Side-chain replacements in a minibinder against a bacterial TPP-binding protein

The target is a bacterial thiamine pyrophosphate enzyme TPP-binding domain-containing protein.

Target sequence: MKPEVGPLPLRRPATGTPDAPAAARTIYRRPILLSAQPTSYCPGCGHGIVHRLIAEVLEELGVADRTILVGSVGCAVFAYDYLRLDAVESPHGRAAAVATGVKRYRPDRVVFTYQGDGDLAAIGTAEIVHAAARGERITVIFVNNGIYGMTGGQMAPTTLAGQKTTSSPLGRDTRTQGYPLPVTELLSLLPGVAYAARGCIAEPGLIGKTKAMIRRAFDVQLEDTGLSIVEVLSTCPVGWGMTPTESMQRLESEVMGAYPVGLFVDRAKGVGQAMPAPVGRASPAGGCAAAAPGPGVPAKEAGPARPAEA

Starting minibinder: DEEEERAIKQLLIRVLNYDAMGFVPQHLLEAMAALGVYLIPDGDLVLADDADPKDKERVERIMDQQLGRKR

The predicted pose of the binder on its target:
């Protein structure tokens, strides 16, 4: 059940907003899954946009009433307040493991994680790598803004070379502080990942593409084909020490250069690296050439011995 | 004409994005109102019945293409 906001005020128009005429029709409806509560995010922070996209997708798919959000630590923790979904809280780094357990207990549910880059790709690395390798039927959405915004603006695994943070005040020095981690590329190598893409909220066309990626990621879970991942390049104006406008410009001009937007894997559509065949037998996807006959096995003399082990 | 439709699309999407970030610049609301499009307190966008028919057609096409069928 999704309670209406009772006596709390609904969203209010800004002072000076033009009044709509009485004779008008709705052309865009704000997702019901978004709380009416004003967000606590910093002005220009991209989490609100990502929440809207997720809410739109879940409503359009008609799955909101059977979707479970597994939330994480950091700025993403506010997802519990702003998405009107059943939710399970997870310890720092554990969202993929918790989502795995929830999905295995309730396979009829749509289960997704919403994580920051530090939660997923630092302390949560073991959890996401193994969930991905197992092909767990969950959807992972994580925001890459290159910083731990909630905890003081520290360097994240995804912080760009030269990027200033409170733990890299002269800029990330790759000699002493390491290189930015290309998380989605790394995970896309794992055969259990059925869908992996990177989107961006820098400008309207990219936002539309990012929504389509989020929709496809949930479709992959509904098709039961493997783990799906969407990375969203986003902003943290306060943590970056920039205005919202400057942050969006930086996202497009610098961040996308280091983290290319695009599709890495969609296995159902033949996008991604082919998996090696198991030793000593035909490929596990032997039906991938459905028109081609399998290895010839004449009944009498040419029946190849099947491998005893994979 | 194609450039004008692209500019209208950019305007509508920017308003929704700013609204999702908790504020919408006044000049964008005014530009929307010139097309007959308004952001109401619920967070919905509405199109005035008396808006210019050419603008109504373009706005409706953009909303169907960009945001799917919300209604």
């Amino acid at each position: 059940m999704k309670p209406e906001v009772g006596p709390l005020p609904l969203r209010r128009p800004a002072t000076g907003t033009p009044d709509a005429p009485a004779a008008a029709r709705t052309i865009y409806r704000r997702p019901i899954l978004l709380s009416a509560q004003p967000t606590s995010y910093c002005p220009g922070c991209g989490h609100g946009i990502v929440h809207r996209l997720i809410a739109e997708v879940l409503e359009e798919l008609g799955v909101a009433d059977r979707t479970i959000l597994v939330g994480s630590v950091g700025c993403a923790v506010f997802a519990y307040d702003y998405l009107r979904l059943d939710a399970v809280e997870s310890p720092h780094g554990r969202a993929a493991a918790v989502a795995t357990g929830v999905k295995r207990y309730r396979p009829d549910r749509v289960v997704f994680t919403y994580q920051g880059d530090g939660d997923l790709a630092a302390i949560g690395t073991a959890e996401i790598v193994h969930a991905a390798a197992r092909g767990e039927r969950i959807t992972v959405i994580f925001v890459n803004n290159g910083i731990y915004g909630m905890t003081g603006g520290q360097m994240a695994p995804t912080t760009l070379a030269g990027q200033k943070t409170t733990s890299s005040p002269l800029g990330r020095d790759t000699r002493t502080q390491g290189y930015p981690l290309p998380v989605t590329e790394l995970l896309s190598l794992l055969p259990g990942v059925a869908y992996a893409a990177r989107g961006c909220i820098a400008e309207p066309g990219l936002i539309g593409k990012t929504k389509a990626m989020i929709r496809r990621a949930f479709d992959v879970q509904l098709e039961d084909t493997g783990l799906s991942i969407v990375e969203v390049l986003s902003t943290c104006p306060v943590g970056w020490g920039m205005t919202p406008t400057e942050s969006m410009q930086r996202l497009e001009s610098e961040v996308m250069g280091a983290y290319p937007v695009g599709l890495f894997v969609d296995r159902a559509k033949g996008v991604g690296q082919a998996m090696p065949a198991p030793v000593g037998r035909a490929s596990p996807a032997g039906g991938c050439a459905a028109a081609a006959p399998g290895p010839g096995v004449p009944a009498k003399e040419a029946g190849p011995a099947r491998p005893a082990e994979a | 004409d194609e450039e004008e439709e692209r500019a209208i699309k950019q305007l509508l999407i920017r308003v929704l994005n700013y609204d999702a970030m908790g504020f919408v610049p006044q000049h964008l609301l005014e530009a929307m109102a010139a097309l007959g499009v308004y952001l109401i307190p619920d967070g919905d966008l509405v199109l005035a019945d008396d808006a210019d028919p050419k603008d109504k057609e373009r706005v409706e096409r953009i909303m169907d293409q960009q945001l799917g069928r919300k209604r």

All structures and binding effects described here are predictions, not measurements.

The first variant replaces M with Q at position 21, in binder helix 1, and is predicted to perform on par with the starting design, which remains the current lead. Methionine rests against target G44, C45 and I49. Glutamine keeps the I49 contact and hydrogen-bonds to the backbone of the other two, apparently an even trade.

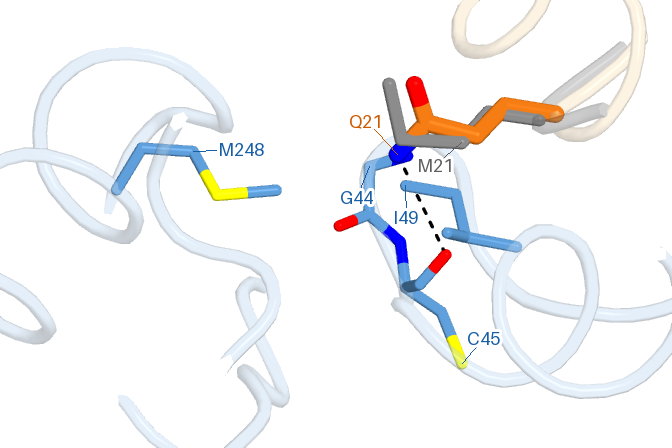
M to Q at position 21, with the old side chain gray, the new one orange and target G44, C45, I49 and M248 blue. These views use one predicted model apiece and draw its polar contacts as dashes; the description keeps to bonds found in a majority of the models.

Applied to helix 3, E to K at position 60 is predicted to be neutral for binding. A salt bridge with target R25 gives way to two neighboring positive charges. Since even this reversal is tolerated, the bridge probably contributes little.

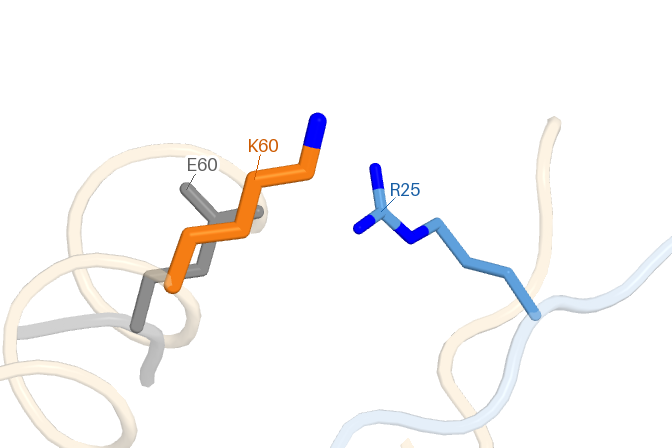
E to K at position 60, beside target R25.

With D to Q at loop position 49, the binder is expected to bind as strongly as the current lead. Both residues touch target A23 and share a backbone hydrogen bond with it, an interaction that needs no particular side chain.

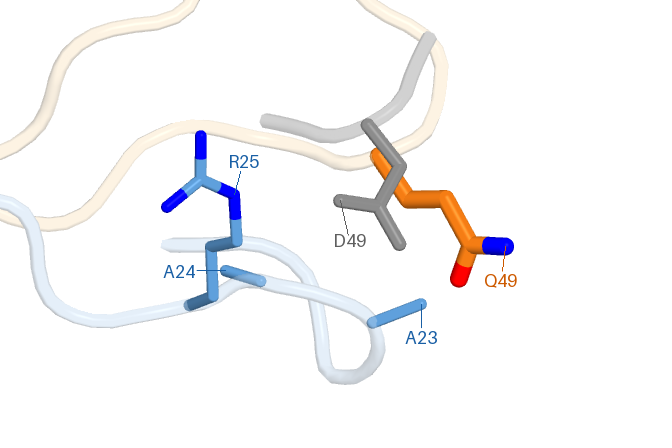
D to Q at position 49, with target A23, A24 and R25.

A variant pairing F to Y at position 23 with K to R at position 70, both in loops, is judged equivalent in predicted binding. Tyrosine loses phenylalanine's contact with target P43, suggesting that it is dispensable. Neither residue at position 70 engages the target steadily.

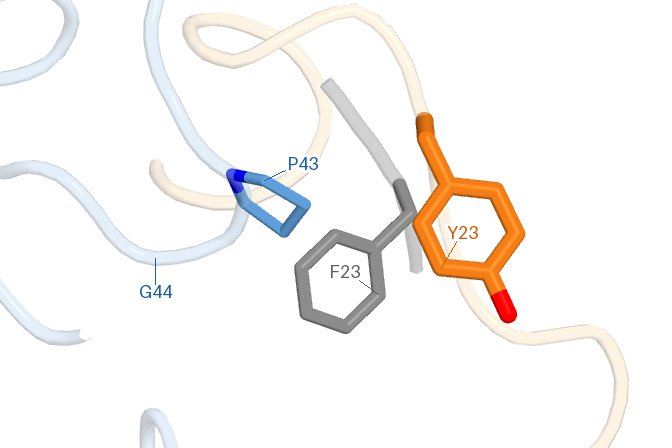
F to Y at position 23, near target P43 and G44.

V to Y at position 46, in strand 2, is predicted to perform worse than the current lead. Both side chains lie against target A24, R25 and T26, and binder D44 even gains a salt bridge to target R29, so the contacts do not explain the loss. Compact, beta-branched valine may simply suit this strand better.

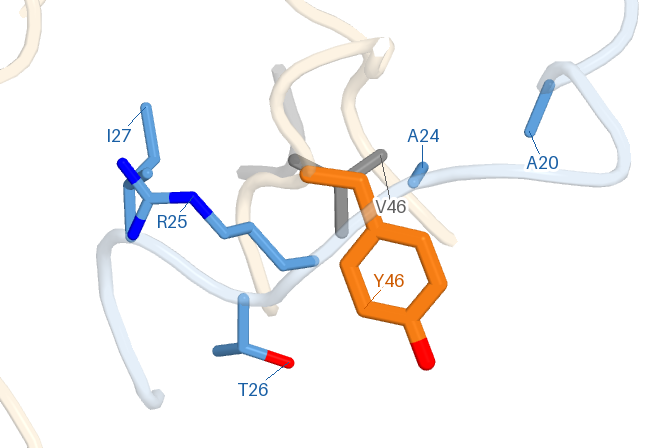
V to Y at position 46, with target A24, R25 and T26.

Together, A to V at position 20, in helix 1, and F to W at position 23 are predicted to be neutral. Valine adds target G48 to alanine's contacts with I49 and R52, while tryptophan loses target P43. The effects may be small, or may cancel.

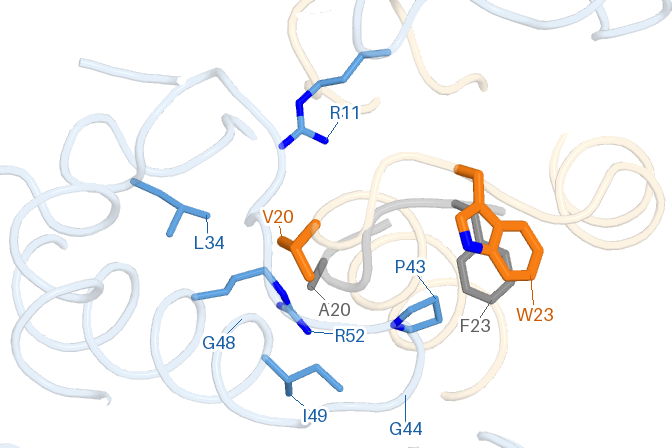
A to V at position 20 and F to W at position 23, with target P43, G48, I49 and R52.

With P to W at position 41 and D to E at position 49, both in loops, the binder is expected to bind less strongly. Proline only grazes target R11 and P13, whereas tryptophan settles against R11. Glutamate keeps the contacts with target A23, but binder Q26 loses its hydrogen bond to target G16. Because position 49 tolerates glutamine, tryptophan is the likelier cause, though it is not tested alone.

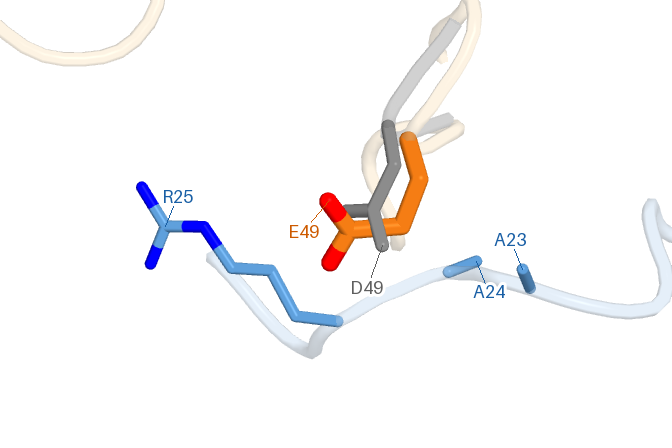
D to E at position 49, with target A23, A24 and R25.

Q to I at position 66, in helix 3, is judged better in predicted binding and becomes the current lead. Glutamine only brushes target G208, and isoleucine only brushes K211. However, the binder shifts, bringing its I13 against target I207 and its D44 into a salt bridge with target R29. The benefit may therefore come indirectly, from how the binder sits.

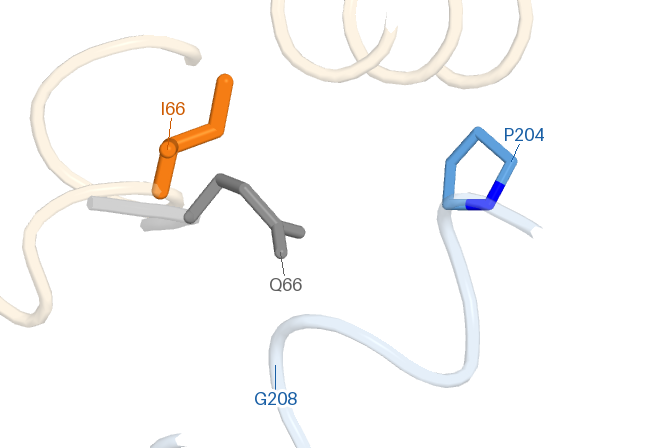
Q to I at position 66, near target P204 and G208.

I to S at position 13, in helix 1, is predicted to perform worse than the current lead. Isoleucine covers target P204 and I207, while serine reaches only P204, and binder M63 also loses target Y28. A small polar side chain probably leaves this hydrophobic patch poorly covered.

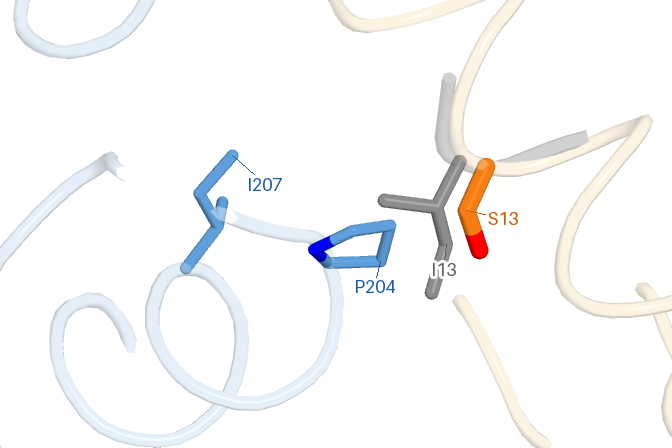
I to S at position 13, with target P204 and I207.

In strand 2, L to W at position 45 is predicted to benefit binding and is carried forward. Backbone hydrogen bonds to target I27 and Y28 persist, while packing narrows from both residues to Y28. Binder A20, I66 and R69 gain hydrogen bonds to target R30, R52 and I27, respectively, although binder D44 loses one to R30. The broad indole ring may fit the target tyrosine better and help seat the surrounding interface.

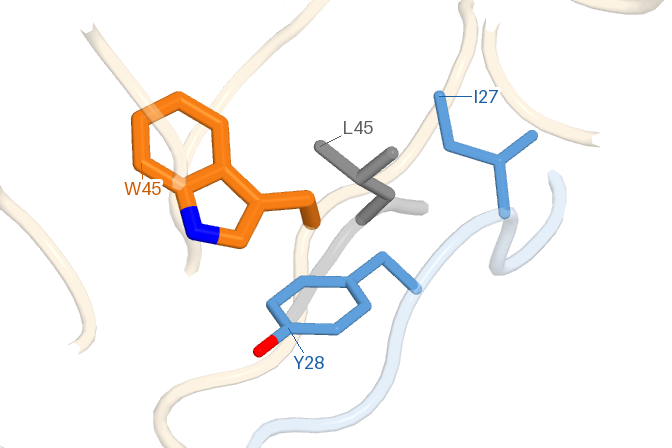
L to W at position 45, with target I27 and Y28.

With N to F at position 17, in helix 1, and Q to Y at position 65, in helix 3, the binder is expected to bind far less strongly. In the current lead, asparagine hydrogen-bonds to the backbone of target C45, G48 and I49. Phenylalanine touches target G44, I49 and M248, but its ring cannot supply those bonds. Tyrosine loosens glutamine's contact with target P204, and the binder shifts, parting its I13 from target I207. Either replacement could be responsible.

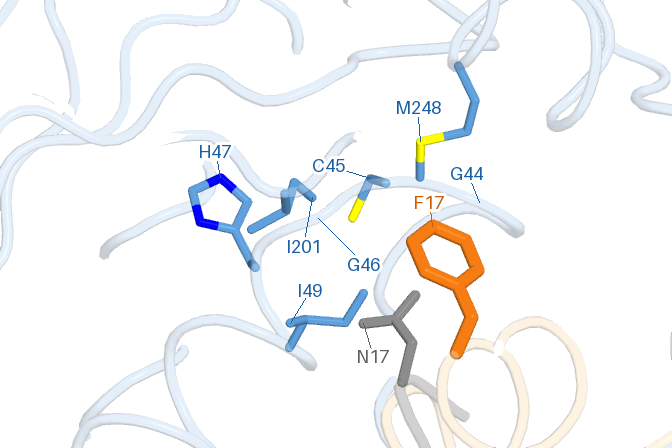
N to F at position 17, with target G44, C45, I49 and M248.

A helix 1 variant with L to D at position 16 and D to N at position 19 is judged better in predicted binding, and both replacements join the current lead. Aspartate 16 keeps leucine's packing against target Y28, adding a hydrogen bond to it and a salt bridge to target R52. Position 19 gives up a salt bridge with target R30 but retains its backbone hydrogen bond. The polar contacts at 16 plausibly explain the gain, but neither replacement is isolated.

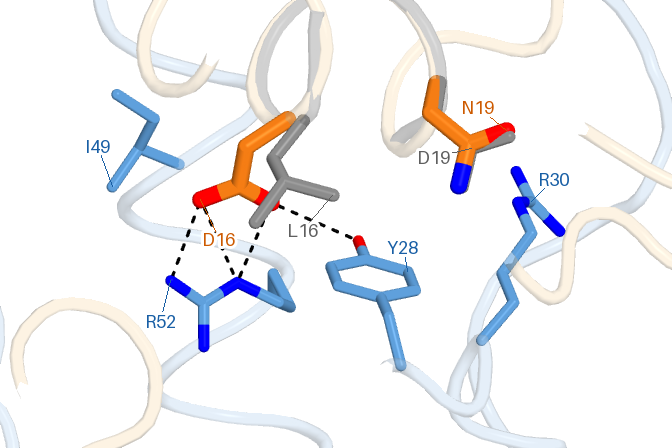
L to D at position 16 and D to N at position 19, with target Y28, R30 and R52.

Combining A to L at position 34, in helix 2, with L to D at position 47, in strand 2, is predicted to perform far worse. Beforehand, alanine skims target R12, P13 and A14, while leucine pairs with the backbone of target R25 and lies against I27. The variant cannot be placed reliably on the target, so its contacts are unknown. A charge beside I27 could be costly, as could extra bulk at 34.

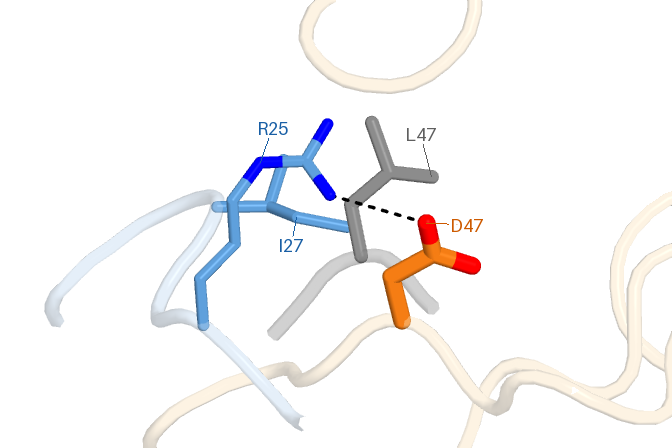
L to D at position 47, with target R25 and I27.

R to E at position 6, in helix 1, is predicted to be neutral. Neither residue makes lasting contact with the target, which probably explains why the charge can be reversed.

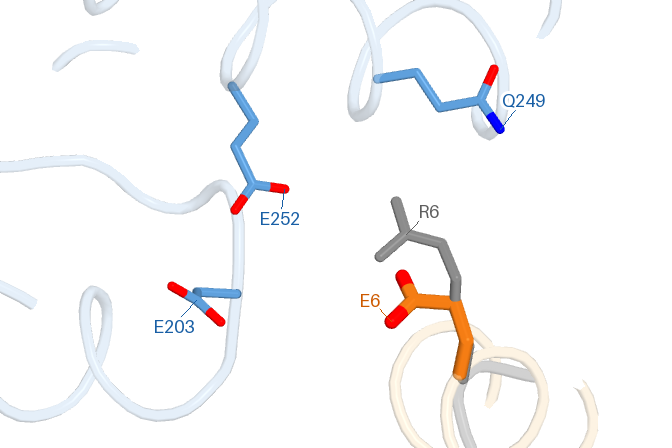
R to E at position 6, with target E203, Q249 and E252.

With M to E at position 63 and Q to F at position 65, both in helix 3, the binder is expected to bind far less strongly. Position 63 trades target Y28 for I27, and binder D16 loses its hydrogen bond to Y28. Phenylalanine retains the contacts with target P204 and G208 and adds G205. Disruption around Y28 is a plausible cause, but both variants with an aromatic residue at 65 fare badly, so that replacement remains suspect too.

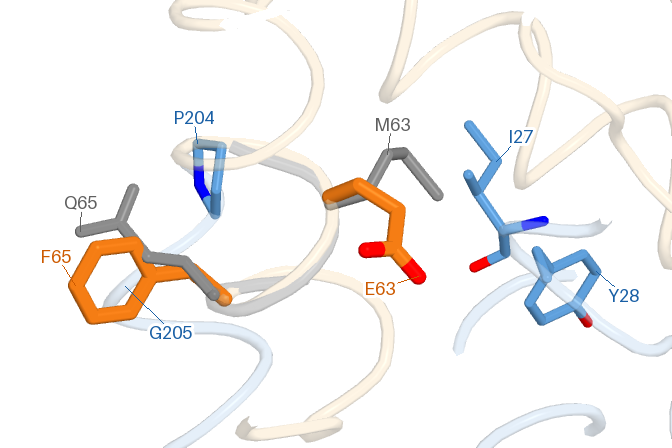
M to E at position 63 and Q to F at position 65, with target I27, Y28, P204 and G205.

W to K at position 45 is judged worse in predicted binding. The binder shifts, and this position loses its packing against target Y28 and its backbone bonds to I27 and Y28. Lysine instead lies against target T26 and the positively charged R29. Lost strand pairing and charge repulsion probably both contribute.

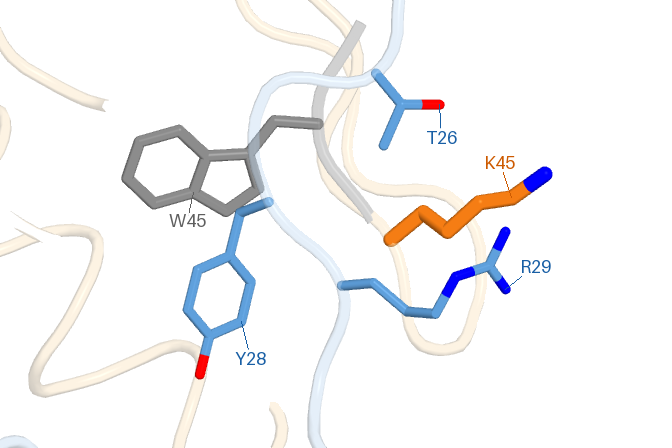
W to K at position 45, with the old binder laid onto the new pose beside target T26, Y28 and R29.

E to N at position 30, in helix 2, is predicted to perform on par with the current lead and is not kept. Glutamate touches target A14 and shares a backbone hydrogen bond with it, whereas asparagine only grazes target P13. That loop contact seems to matter little.

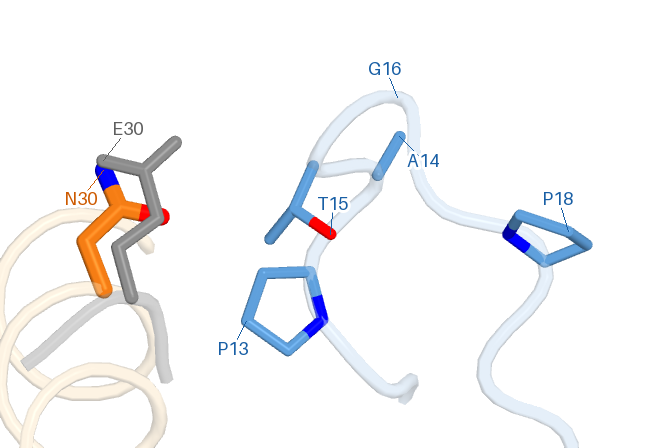
E to N at position 30, near target P13 and A14.

The best design carries L to D at position 16, D to N at position 19, L to W at position 45 and Q to I at position 66. It is predicted to bind far better than the start, with a confidently modelled interface.

Final minibinder: DEEEERAIKQLLIRVDNYNAMGFVPQHLLEAMAALGVYLIPDGDWVLADDADPKDKERVERIMDQILGRKR

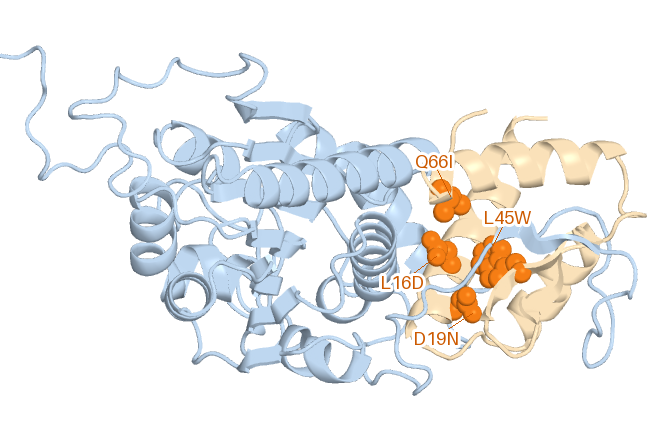
The final complex, with the target pale blue, the binder pale orange and side chains that differ from the start as orange spheres.

The predictions favor a binder whose strand 2 pairs with the backbone of target R25, I27 and Y28, with tryptophan at position 45, compact valine at 46 and probably a hydrophobic residue at 47. In helix 1, they favor a hydrophobic side chain at 13 over target P204 and I207. Paired replacements suggest aspartate at 16 for target Y28 and R52, together with asparagine at 19, and a backbone-binding asparagine at 17. In helix 3, they favor isoleucine at 66 and, less certainly, retaining methionine at 63 and glutamine at 65.

They disfavor serine at 13, lysine at 45 and tyrosine at 46. On paired evidence only, they also caution against acids at 47 or 63, aromatics at 17, 41 or 65, and leucine at 34. Binder positions 6, 21, 23, 30 and 60 appear more tolerant of change.